# Fitting a nanobody to a phage tail assembly chaperone

A binder that settles on a mixed surface has to solve two chemical problems at once. It gains by shielding nonpolar side chains from water, but it pays for any charged or polar group it buries without a partner. The target here, a tail assembly chaperone from an unclassified Caudoviricetes phage, presents such a surface: a largely helical site where aromatic and aliphatic residues lie among threonines and carboxylates.

The target sequence, which may be one domain of the protein: MTKDIKKLTLDELKKQDERLDKQFDAYISIGDDVYEVKIDEVFRTSKQGKVLDDMIAFFQEGGKRLELLELATPYTSLLLIKHFTDLEIPDDFDDAIAHLQSLIDLGVFEAILNELPEKEVVKTYDKLRDVLNEMTNRFEIAQAEADLVAEQLENEVVKKMFVDGEIETDKQE

The starting binder, a 115-residue nanobody: QVQLQESGGGLVQPGGSLRLSCAASGSNLVFYDVGWYRQPPGKQREWVATILIFGITEYADSVKGRFAISRDNAKNTVYLQMNDLKPEDTAVYYCNAKLSRSESWGQGTQVTVSS

Backbone model:
């Protein structure tokens, strides 16, 4: 096998990019009925970004509706189906949750997930983990900095009380 | 269906360490919440630790600070690092994988902490 060094022209880039659209067929059974699912062979980085965007929106919504946090694991897997297959998953959050429940109740959710290309799934989860961990670390640092500022303000108030006597004067009443 | 196989159990002295492994086949553990449970002699099975999606971990109070659960997605394996082991940690340890209503258990591995 000979590997030639090539120039990355605009035409060659477009040719390579078009290969990222290749899909394969998978087959899912519900009772006696068989359904075709088209699945991306390679998970585009730009689509992985859409999964992350949807996960961020999910956690923002979960902060308002705590019962949704129990769905984080299956919902993440649903987002892989949404972005890397031709199965139609609703954009509306409540409709997507109802759709997820139907897939689970019909017993096909795991079957669809097991058809996804393992290497791409693992790579995608590892990337999402790395980004989410970095966001969590940044949030913890920002919270610690906010706590430190609040503590400094409290110390300034206490310092004023001892120098000015404002609180001791109030209490003597 | 995901199939789970535990390993790494054995006999250890108090204060010692062990690392349990839960290797999966038939499906990828990235889709699952994975947990460790244990059944002490003559007692009911009790929860020990869970690793959720993206590395979120939860621990029973009795093991917090001594045990660490982790996952290696490339090896399709979850680990339980057990440090500062005590006689009360003696049990059969079971790996569990959950995805919605699907739940799979391993056959268990014996951990014995004794002088």
């Amino acid at each position: 096998m000979t590997k030639d060094i090539k120039k990355l022209t605009l035409d060659e880039l477009k040719k390579q990019d078009e290969r990222l659209d290749k899909q394969f067929d998978a087959y899912i059974s519900i009772g006696d009925d068989v359904y075709e699912v088209k699945i991306d062979e390679v998970f585009r980085t730009s689509k992985q970004g859409k999964v992350l965007d949807d996960m961020i929106a999910f956690f923002q919504e979960g902060g308002k509706r705590l019962e949704l946090l129990e769905l984080a694991t299956p919902y993440t897997s649903l987002l892989l189906i949404k972005h890397f297959t031709d199965l139609e998953i609703p954009d509306d959050f409540d409709d997507a949750i109802a759709h997820l429940q139907s897939l689970i109740d019909l017993g096909v959710f795991e079957a669809i997930l097991n058809e996804l290309p393992e290497k791409e799934v693992v790579k995608t989860y590892d990337k999402l983990r790395d980004v989410l961990n970095e966001m969590t670390n940044r949030f913890e640092i920002a919270q610690a900095e906010a706590d430190l500022v609040a503590e400094q303000l409290e110390n300034e108030v206490v310092k004023k009380m001892f120098v000015d006597g404002e609180i001791e004067t109030d209490k003597q009443e | 269906q995901v199939q789970l196989q535990e390993s790494g159990g054995g006999l250890v002295q108090p204060g010692g360490s062990l690392r349990l492994s839960c290797a999966a086949s038939g499906s990828n553990l990235v889709f699952y919440d994975v947990g460790w449970y244990r059944q002490p002699p003559g007692k009911q099975r009790e929860w020990v630790a869970t690793i959720l999606i993206f590395g979120i971990t939860e621990y029973a109070d009795s093991v917090k600070g001594r045990f660490a659960i982790s996952r290696d997605n490339a090896k399709n394996t979850v680990y339980l690092q057990m440090n500062d082991l005590k006689p009360e940690d003696t049990a059969v340890y079971y790996c569990n994988a959950k995805l919605s209503r699907s739940e799979s258990w391993g056959q268990g591995t014996q951990v014995t902490v004794s002088s």

All structures and outcomes here are computed predictions, not measurements. Residues are numbered sequentially along each chain, rather than by an antibody scheme. Each design is made from, and compared with, the best one so far, called the parent.

At the start, the nanobody's CDR1 places Val30 and Phe31 against the target's Tyr125, while Ser27, Asn28, Tyr32 and Asp33 form hydrogen bonds. CDR2 contributes packing through Ile53 and Phe54, CDR3 offers Leu99 and a salt bridge from Arg101, and framework Asn73 adds another hydrogen bond.

## Design 1: Ser100Gly

Ser100Gly, in CDR3, is predicted to be neutral. The serine only grazes the target's Ile104, and glycine does the same. Removing the side chain seems to cost little and offer little in this setting, so the starting nanobody remains the parent.

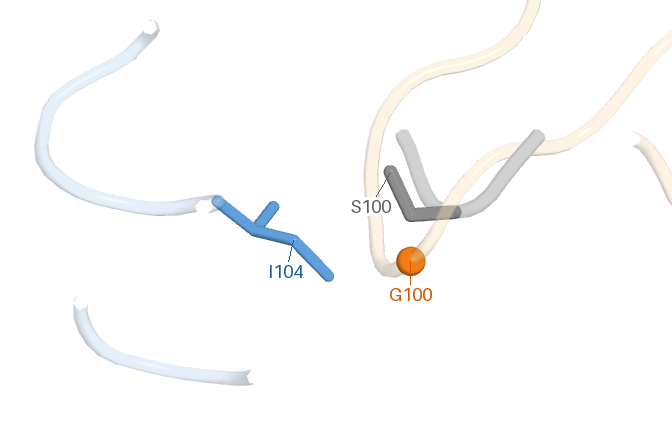
Ser100Gly near the target's Ile104, with the old side chain in gray, the new residue in orange and the target in blue. These views use one predicted model apiece and draw its polar contacts as dashes; only those that persist from model to model count as bonds in the text.

## Design 2: Leu99Glu

Leu99Glu is predicted to weaken binding greatly. The CDR3 leucine lies against the target's Phe109 and Glu110, whereas the mutant cannot be placed on the target with confidence. A likely reason is that glutamate removes a nonpolar contact and brings a negative charge close to another one. Leucine stays.

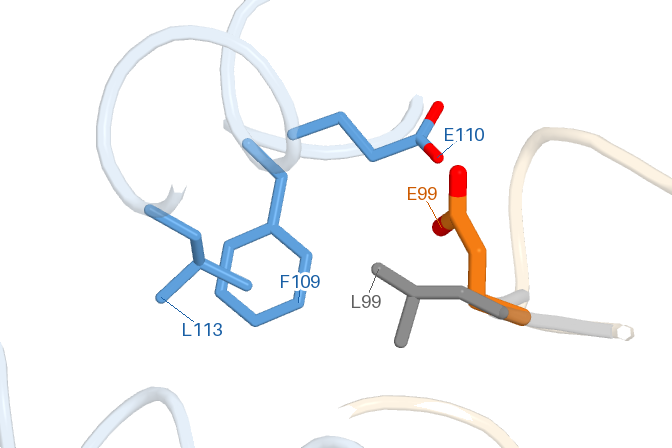
Leu99Glu laid onto the parent's pose, beside the target's Phe109, Glu110 and Leu113.

## Design 3: Asn28Leu/Ile53Val

With Asn28Leu/Ile53Val, the modelled interface improves greatly. In CDR1, Asn28 donates a hydrogen bond to the target's Glu118; leucine gives that up and packs against Glu118 and Val121. An exposed hydrogen bond competes with water, so covering nonpolar surface can be a good trade.

In CDR2, valine keeps the isoleucine's contacts with the target's Thr73, Thr76 and Tyr125, adds Ala72, and forms a backbone hydrogen bond to Thr73. The neighboring Phe54 now reaches the target's Met55 and Phe59, suggesting that the shorter side chain lets the loop sit closer. The mutations arrive together, so neither can take sole credit. This design becomes the parent.

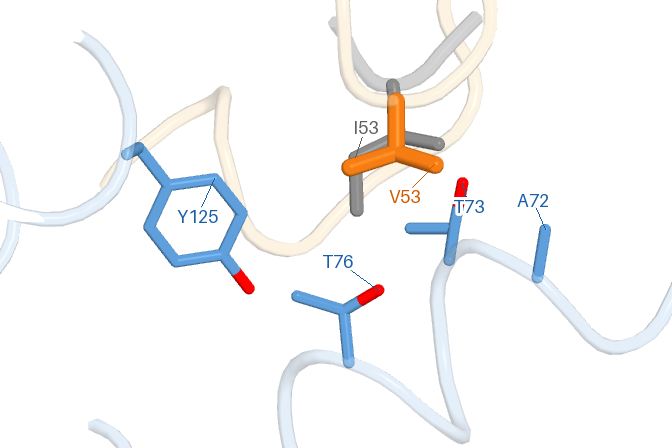
Ile53Val among the target's Ala72, Thr73, Thr76 and Tyr125.

## Design 4: Tyr32Met/Leu52Phe

Tyr32Met/Leu52Phe brings a large predicted loss. In the parent, CDR1 Tyr32 hydrogen-bonds to the target's Glu110, and CDR2 Leu52 brushes Leu69 and Thr73. The mutant has no reliable pose to inspect. Losing the ring at 32 could loosen CDR1, or adding a rigid ring at 52 could crowd CDR2, and this pair cannot distinguish the two. Both mutations are dropped.

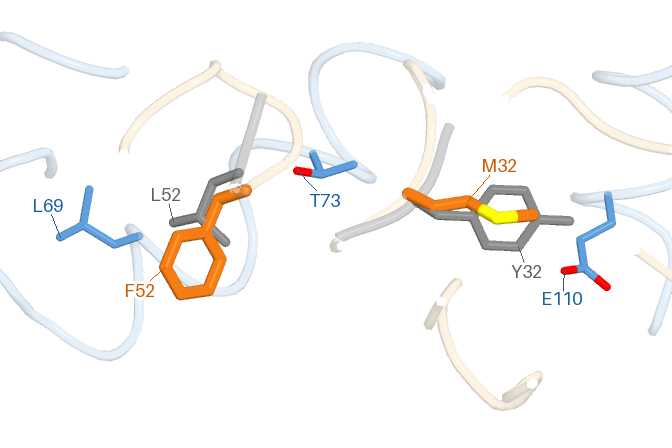
Tyr32Met/Leu52Phe laid onto the parent's pose, with the target's Leu69, Thr73 and Glu110.

## Design 5: Phe54Val/Ser102Thr

The Phe54Val/Ser102Thr design is predicted to bind worse. Phe54 of CDR2 fills a largely nonpolar pocket lined by the target's Met55, Phe59, Thr76, Leu128, Arg129 and Leu132, of which valine reaches only Leu132. In CDR3, threonine loses the hydrogen bond that Ser102 makes to the target's Glu110. The underfilled pocket is the more obvious suspect, though either change may contribute. The parent is unchanged.

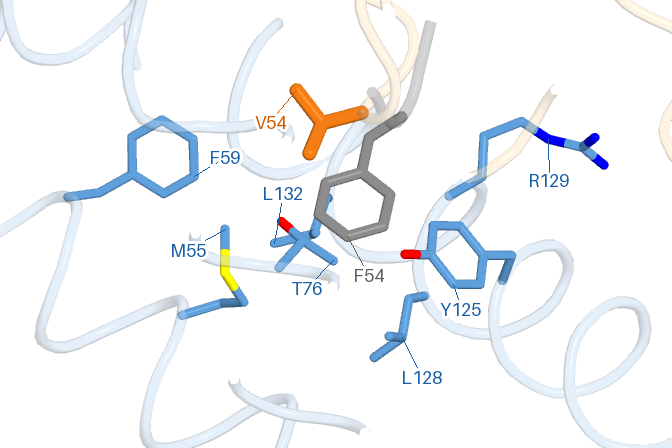
Phe54Val with surrounding target residues, including Met55, Phe59, Leu128 and Leu132.

## Design 6: Ser100Gly

Made on the current parent, Ser100Gly is predicted to strengthen binding. Here the serine packs against the target's Ile104, and glycine reduces that to a slight touch, while the nanobody's Tyr32 gains packing against Glu110. Glycine's small size and flexible backbone may let the neighboring loops settle, although the contacts explain the gain only in part.

The same mutation was neutral in design 1, which shows that a predicted effect can depend on the rest of the sequence. Gly100 is carried forward.

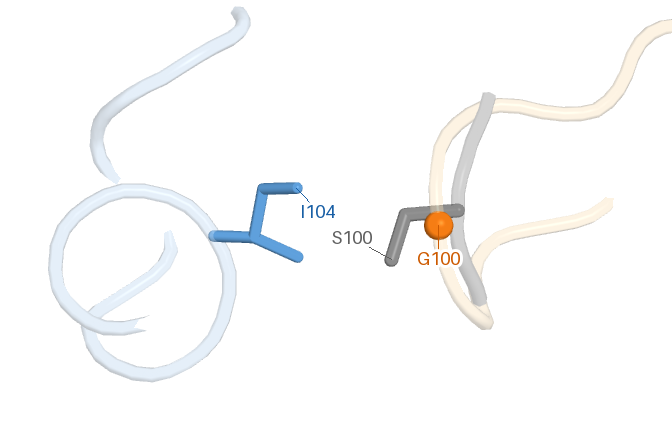
Ser100Gly on the current parent, next to the target's Ile104.

## Design 7: Leu52Ile

Leu52Ile gives a predicted gain. Leucine only skims the target's Thr73, and isoleucine makes similarly light contact with Leu69, Ala72 and Thr73. Further along CDR2, Ile56 now packs against the target's Phe59. Since residue 52 itself buries so little, the benefit may come from how it positions the loop. This is the new parent.

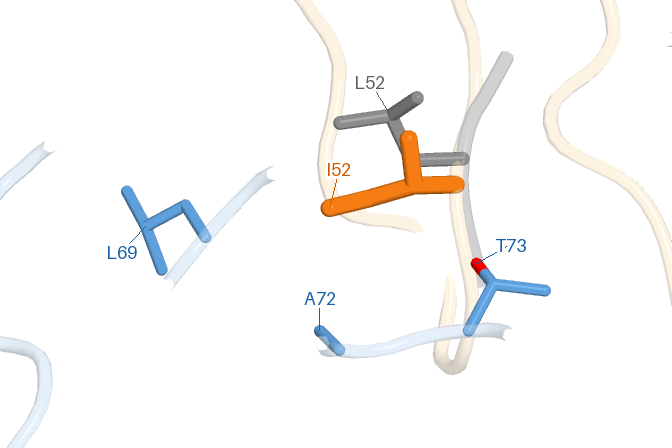
Leu52Ile near the target's Leu69, Ala72 and Thr73.

## Design 8: Ile52Arg

Ile52Arg leaves predicted binding about the same. Arginine exchanges the isoleucine's glancing contacts for packing against the target's Glu70, without forming a salt bridge. That a long, charged residue is tolerated suggests this position has access to solvent and does not demand a nonpolar side chain. With no clear gain, Ile52 stays.

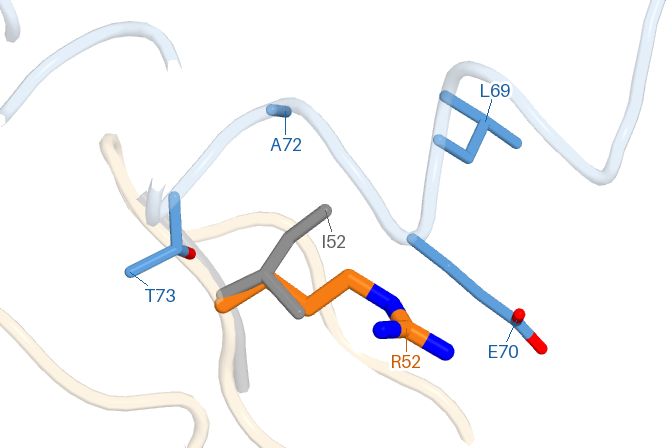
Ile52Arg with the target's Leu69, Glu70, Ala72 and Thr73.

## Design 9: Tyr32Phe

Tyr32Phe is predicted to be neutral. Removing the hydroxyl eliminates the hydrogen bond to the target's Glu110, but the ring packs against that same residue. The nanobody's Leu99 also loses a contact with the target's Pro74. The hydrogen bond therefore appears dispensable when the aromatic ring remains. The parent keeps its tyrosine.

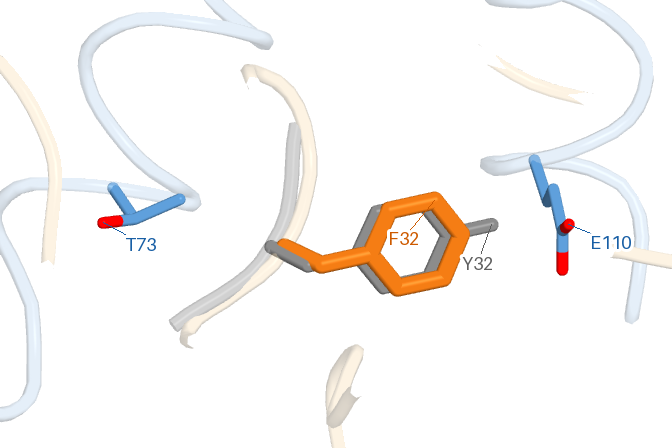
Tyr32Phe beside the target's Thr73 and Glu110.

## Design 10: Ile52Pro

The modelled interface deteriorates sharply with Ile52Pro. Proline makes no lasting contact with the target, and the adjacent Val53 loses its packing on the target's Ala72 and Thr76 along with its backbone hydrogen bond to Thr73. New contacts from the nanobody's Gly26, Asp33 and Phe54 do not compensate.

Proline restricts the backbone and has no amide hydrogen, so it probably distorts CDR2 in a way that leucine, isoleucine and arginine do not. It is rejected.

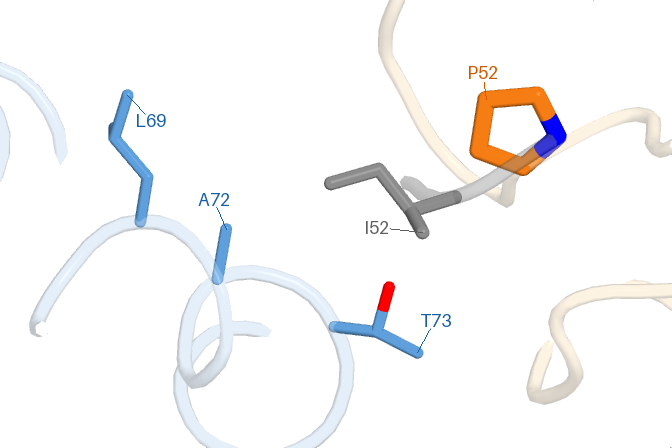
Ile52Pro with the target's Leu69, Ala72 and Thr73.

## Design 11: Leu99Ile

Leu99Ile produces no clear change in predicted binding. Isoleucine still packs against the target's Phe109 and Glu110, though it misses Pro74. Set beside the glutamate of design 2, this suggests that nonpolar character matters more here than the exact branching of the side chain. Leu99 is retained.

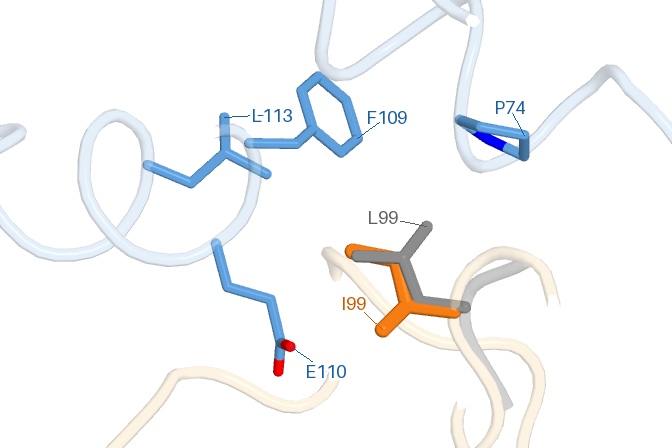
Leu99Ile with the target's Pro74, Phe109, Glu110 and Leu113.

## Design 12: Val30Tyr/Ile56Trp

Val30Tyr/Ile56Trp is predicted to be strongly deleterious. In CDR1, tyrosine preserves the valine's contact with the target's Tyr125, adds Val122 and hydrogen-bonds to Asp126. In CDR2, tryptophan rests on the target's Phe59, as isoleucine did.

These contacts look favorable and do not explain the loss. One or both large rings may strain the fit, but the pair leaves that unresolved. Neither is kept.

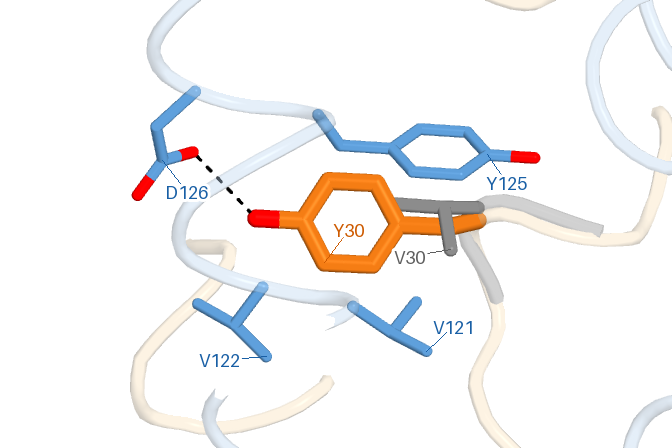
Val30Tyr with the target's Val121, Val122, Tyr125 and Asp126.

## Design 13: Ser102Arg

Ser102Arg is predicted to weaken binding. In this parent the CDR3 serine makes only marginal contact with the target's Glu110, whereas arginine forms a salt bridge with it, so the contacts alone would suggest the opposite outcome. An exposed ion pair may not repay the cost of displacing water and immobilizing a long side chain. Serine stays.

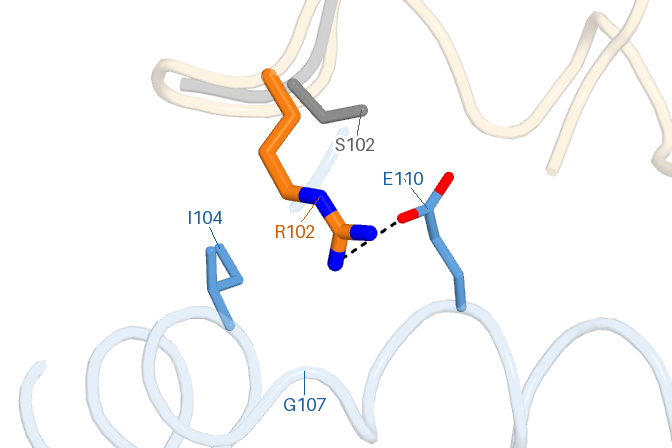
Ser102Arg near the target's Ile104, Gly107 and Glu110.

## Design 14: Asp33Leu

A large predicted loss follows Asp33Leu. The CDR1 aspartate hydrogen-bonds to the target's Thr73, which leucine scarcely reaches. Packing also disappears in each CDR: Phe31 leaves the target's Tyr125, Phe54 leaves Thr76, and Leu99 leaves Pro74. Such widespread changes suggest that this short polar contact helps hold the whole nanobody in register. The parent keeps Asp33.

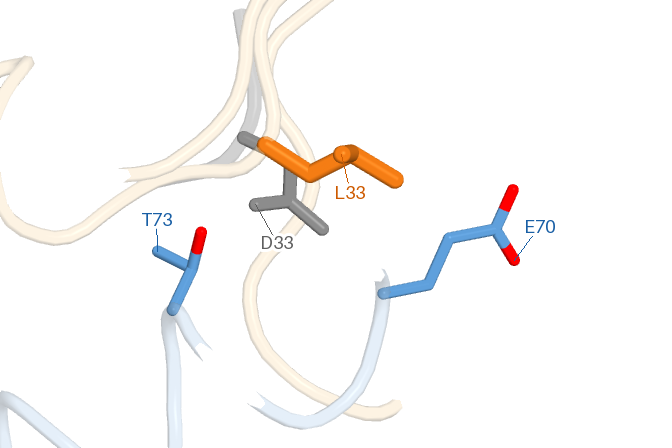
Asp33Leu beside the target's Glu70 and Thr73.

## Design 15: Lys98Gly/Arg101Leu

The Lys98Gly/Arg101Leu design is predicted to bind about as well as the parent. Neither CDR3 position holds a steady contact with the target, before or after mutation. The starting design's salt bridge between Arg101 and the target's Asp105 is already absent in this parent, which may be why removing the positive charges matters so little. The mutations are not carried forward.

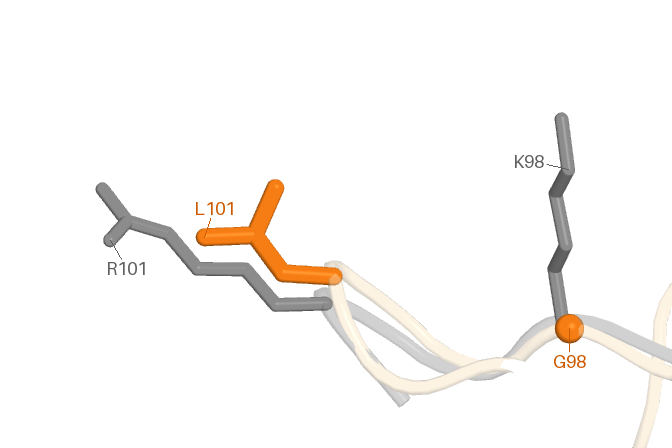
Lys98Gly/Arg101Leu, with no target residue close enough to be drawn.

## Design 16: Gly26Asp/Asp33Glu

With Gly26Asp/Asp33Glu, both in CDR1, the modelled interface deteriorates. Residue 26 just grazes the target's Asn114 in either form. Glutamate at 33 keeps the negative charge but loses the hydrogen bond to the target's Thr73, and only brushes Leu69, Glu70 and Thr73. The nanobody's Ile52 gains some packing on Leu69.

The extra methylene may carry the carboxylate past its partner, which would agree with design 14, although a cost from replacing Gly26 cannot be excluded. The parent stands.

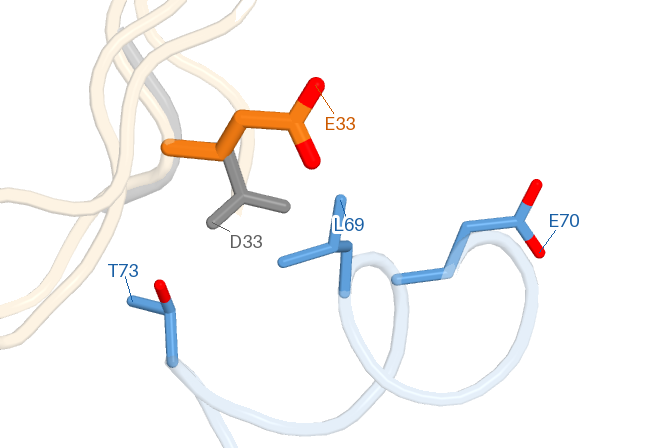
Asp33Glu with the target's Leu69, Glu70 and Thr73.

## Design 17: Leu28Val

Leu28Val is predicted to be deleterious. The CDR1 leucine now spans the target's Glu118, Val121 and Val122, while the shorter valine reaches only Glu118. The nanobody's Leu99 also loses contact with the target's Pro74. Position 28 appears to need enough length to cover the target's valines, as well as nonpolar character. Leucine stays.

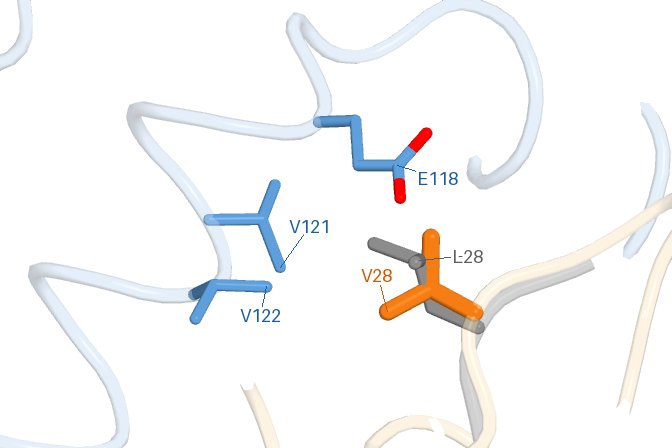
Leu28Val with the target's Glu118, Val121 and Val122.

## The resulting nanobody

The best design overall is design 7, which carries Asn28Leu/Leu52Ile/Ile53Val/Ser100Gly. It is predicted to bind far better than the starting nanobody, and its modelled interface is a confident one.

Its sequence: QVQLQESGGGLVQPGGSLRLSCAASGSLLVFYDVGWYRQPPGKQREWVATIIVFGITEYADSVKGRFAISRDNAKNTVYLQMNDLKPEDTAVYYCNAKLGRSESWGQGTQVTVSS

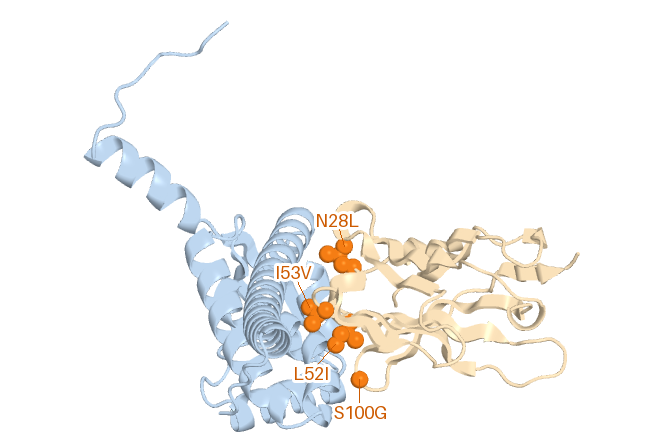
The whole final complex, with the target in pale blue, the nanobody in pale orange and the side chains that differ from the start as orange spheres.

## What this target wants from a binder

The predictions favor well-fitted nonpolar side chains across all the CDRs. In CDR1, Leu28 covers the target's Val121 and Val122, while Val30 and Phe31 meet Tyr125. In CDR2, Val53 sits close against the target's Ala72, Thr73 and Thr76, the ring of Phe54 fills the pocket around Met55, Phe59, Leu128 and Leu132, and Ile56 rests on Phe59. In CDR3, leucine or isoleucine at 99 suits the target's Phe109, and glycine is favored at 100 in the improved background.

Among the polar contacts, the best supported is the hydrogen bond from Asp33 to the target's Thr73. Position 32 accepts either tyrosine or phenylalanine, and position 52 accepts isoleucine or arginine. Ser27 and framework Asn73 keep their hydrogen bonds to the target's Asn114 and Asp126, but their importance is untested.

The predictions argue against glutamate at 99, proline at 52, leucine at 33, valine at 28 and arginine at 102. With less certainty, because these changes come in pairs, they also discourage shrinking Phe54, lengthening Asp33, replacing Tyr32 with methionine, and placing large rings at 30, 52 or 56. On this surface, they favor side chains of the right size and reach over those that simply add contacts.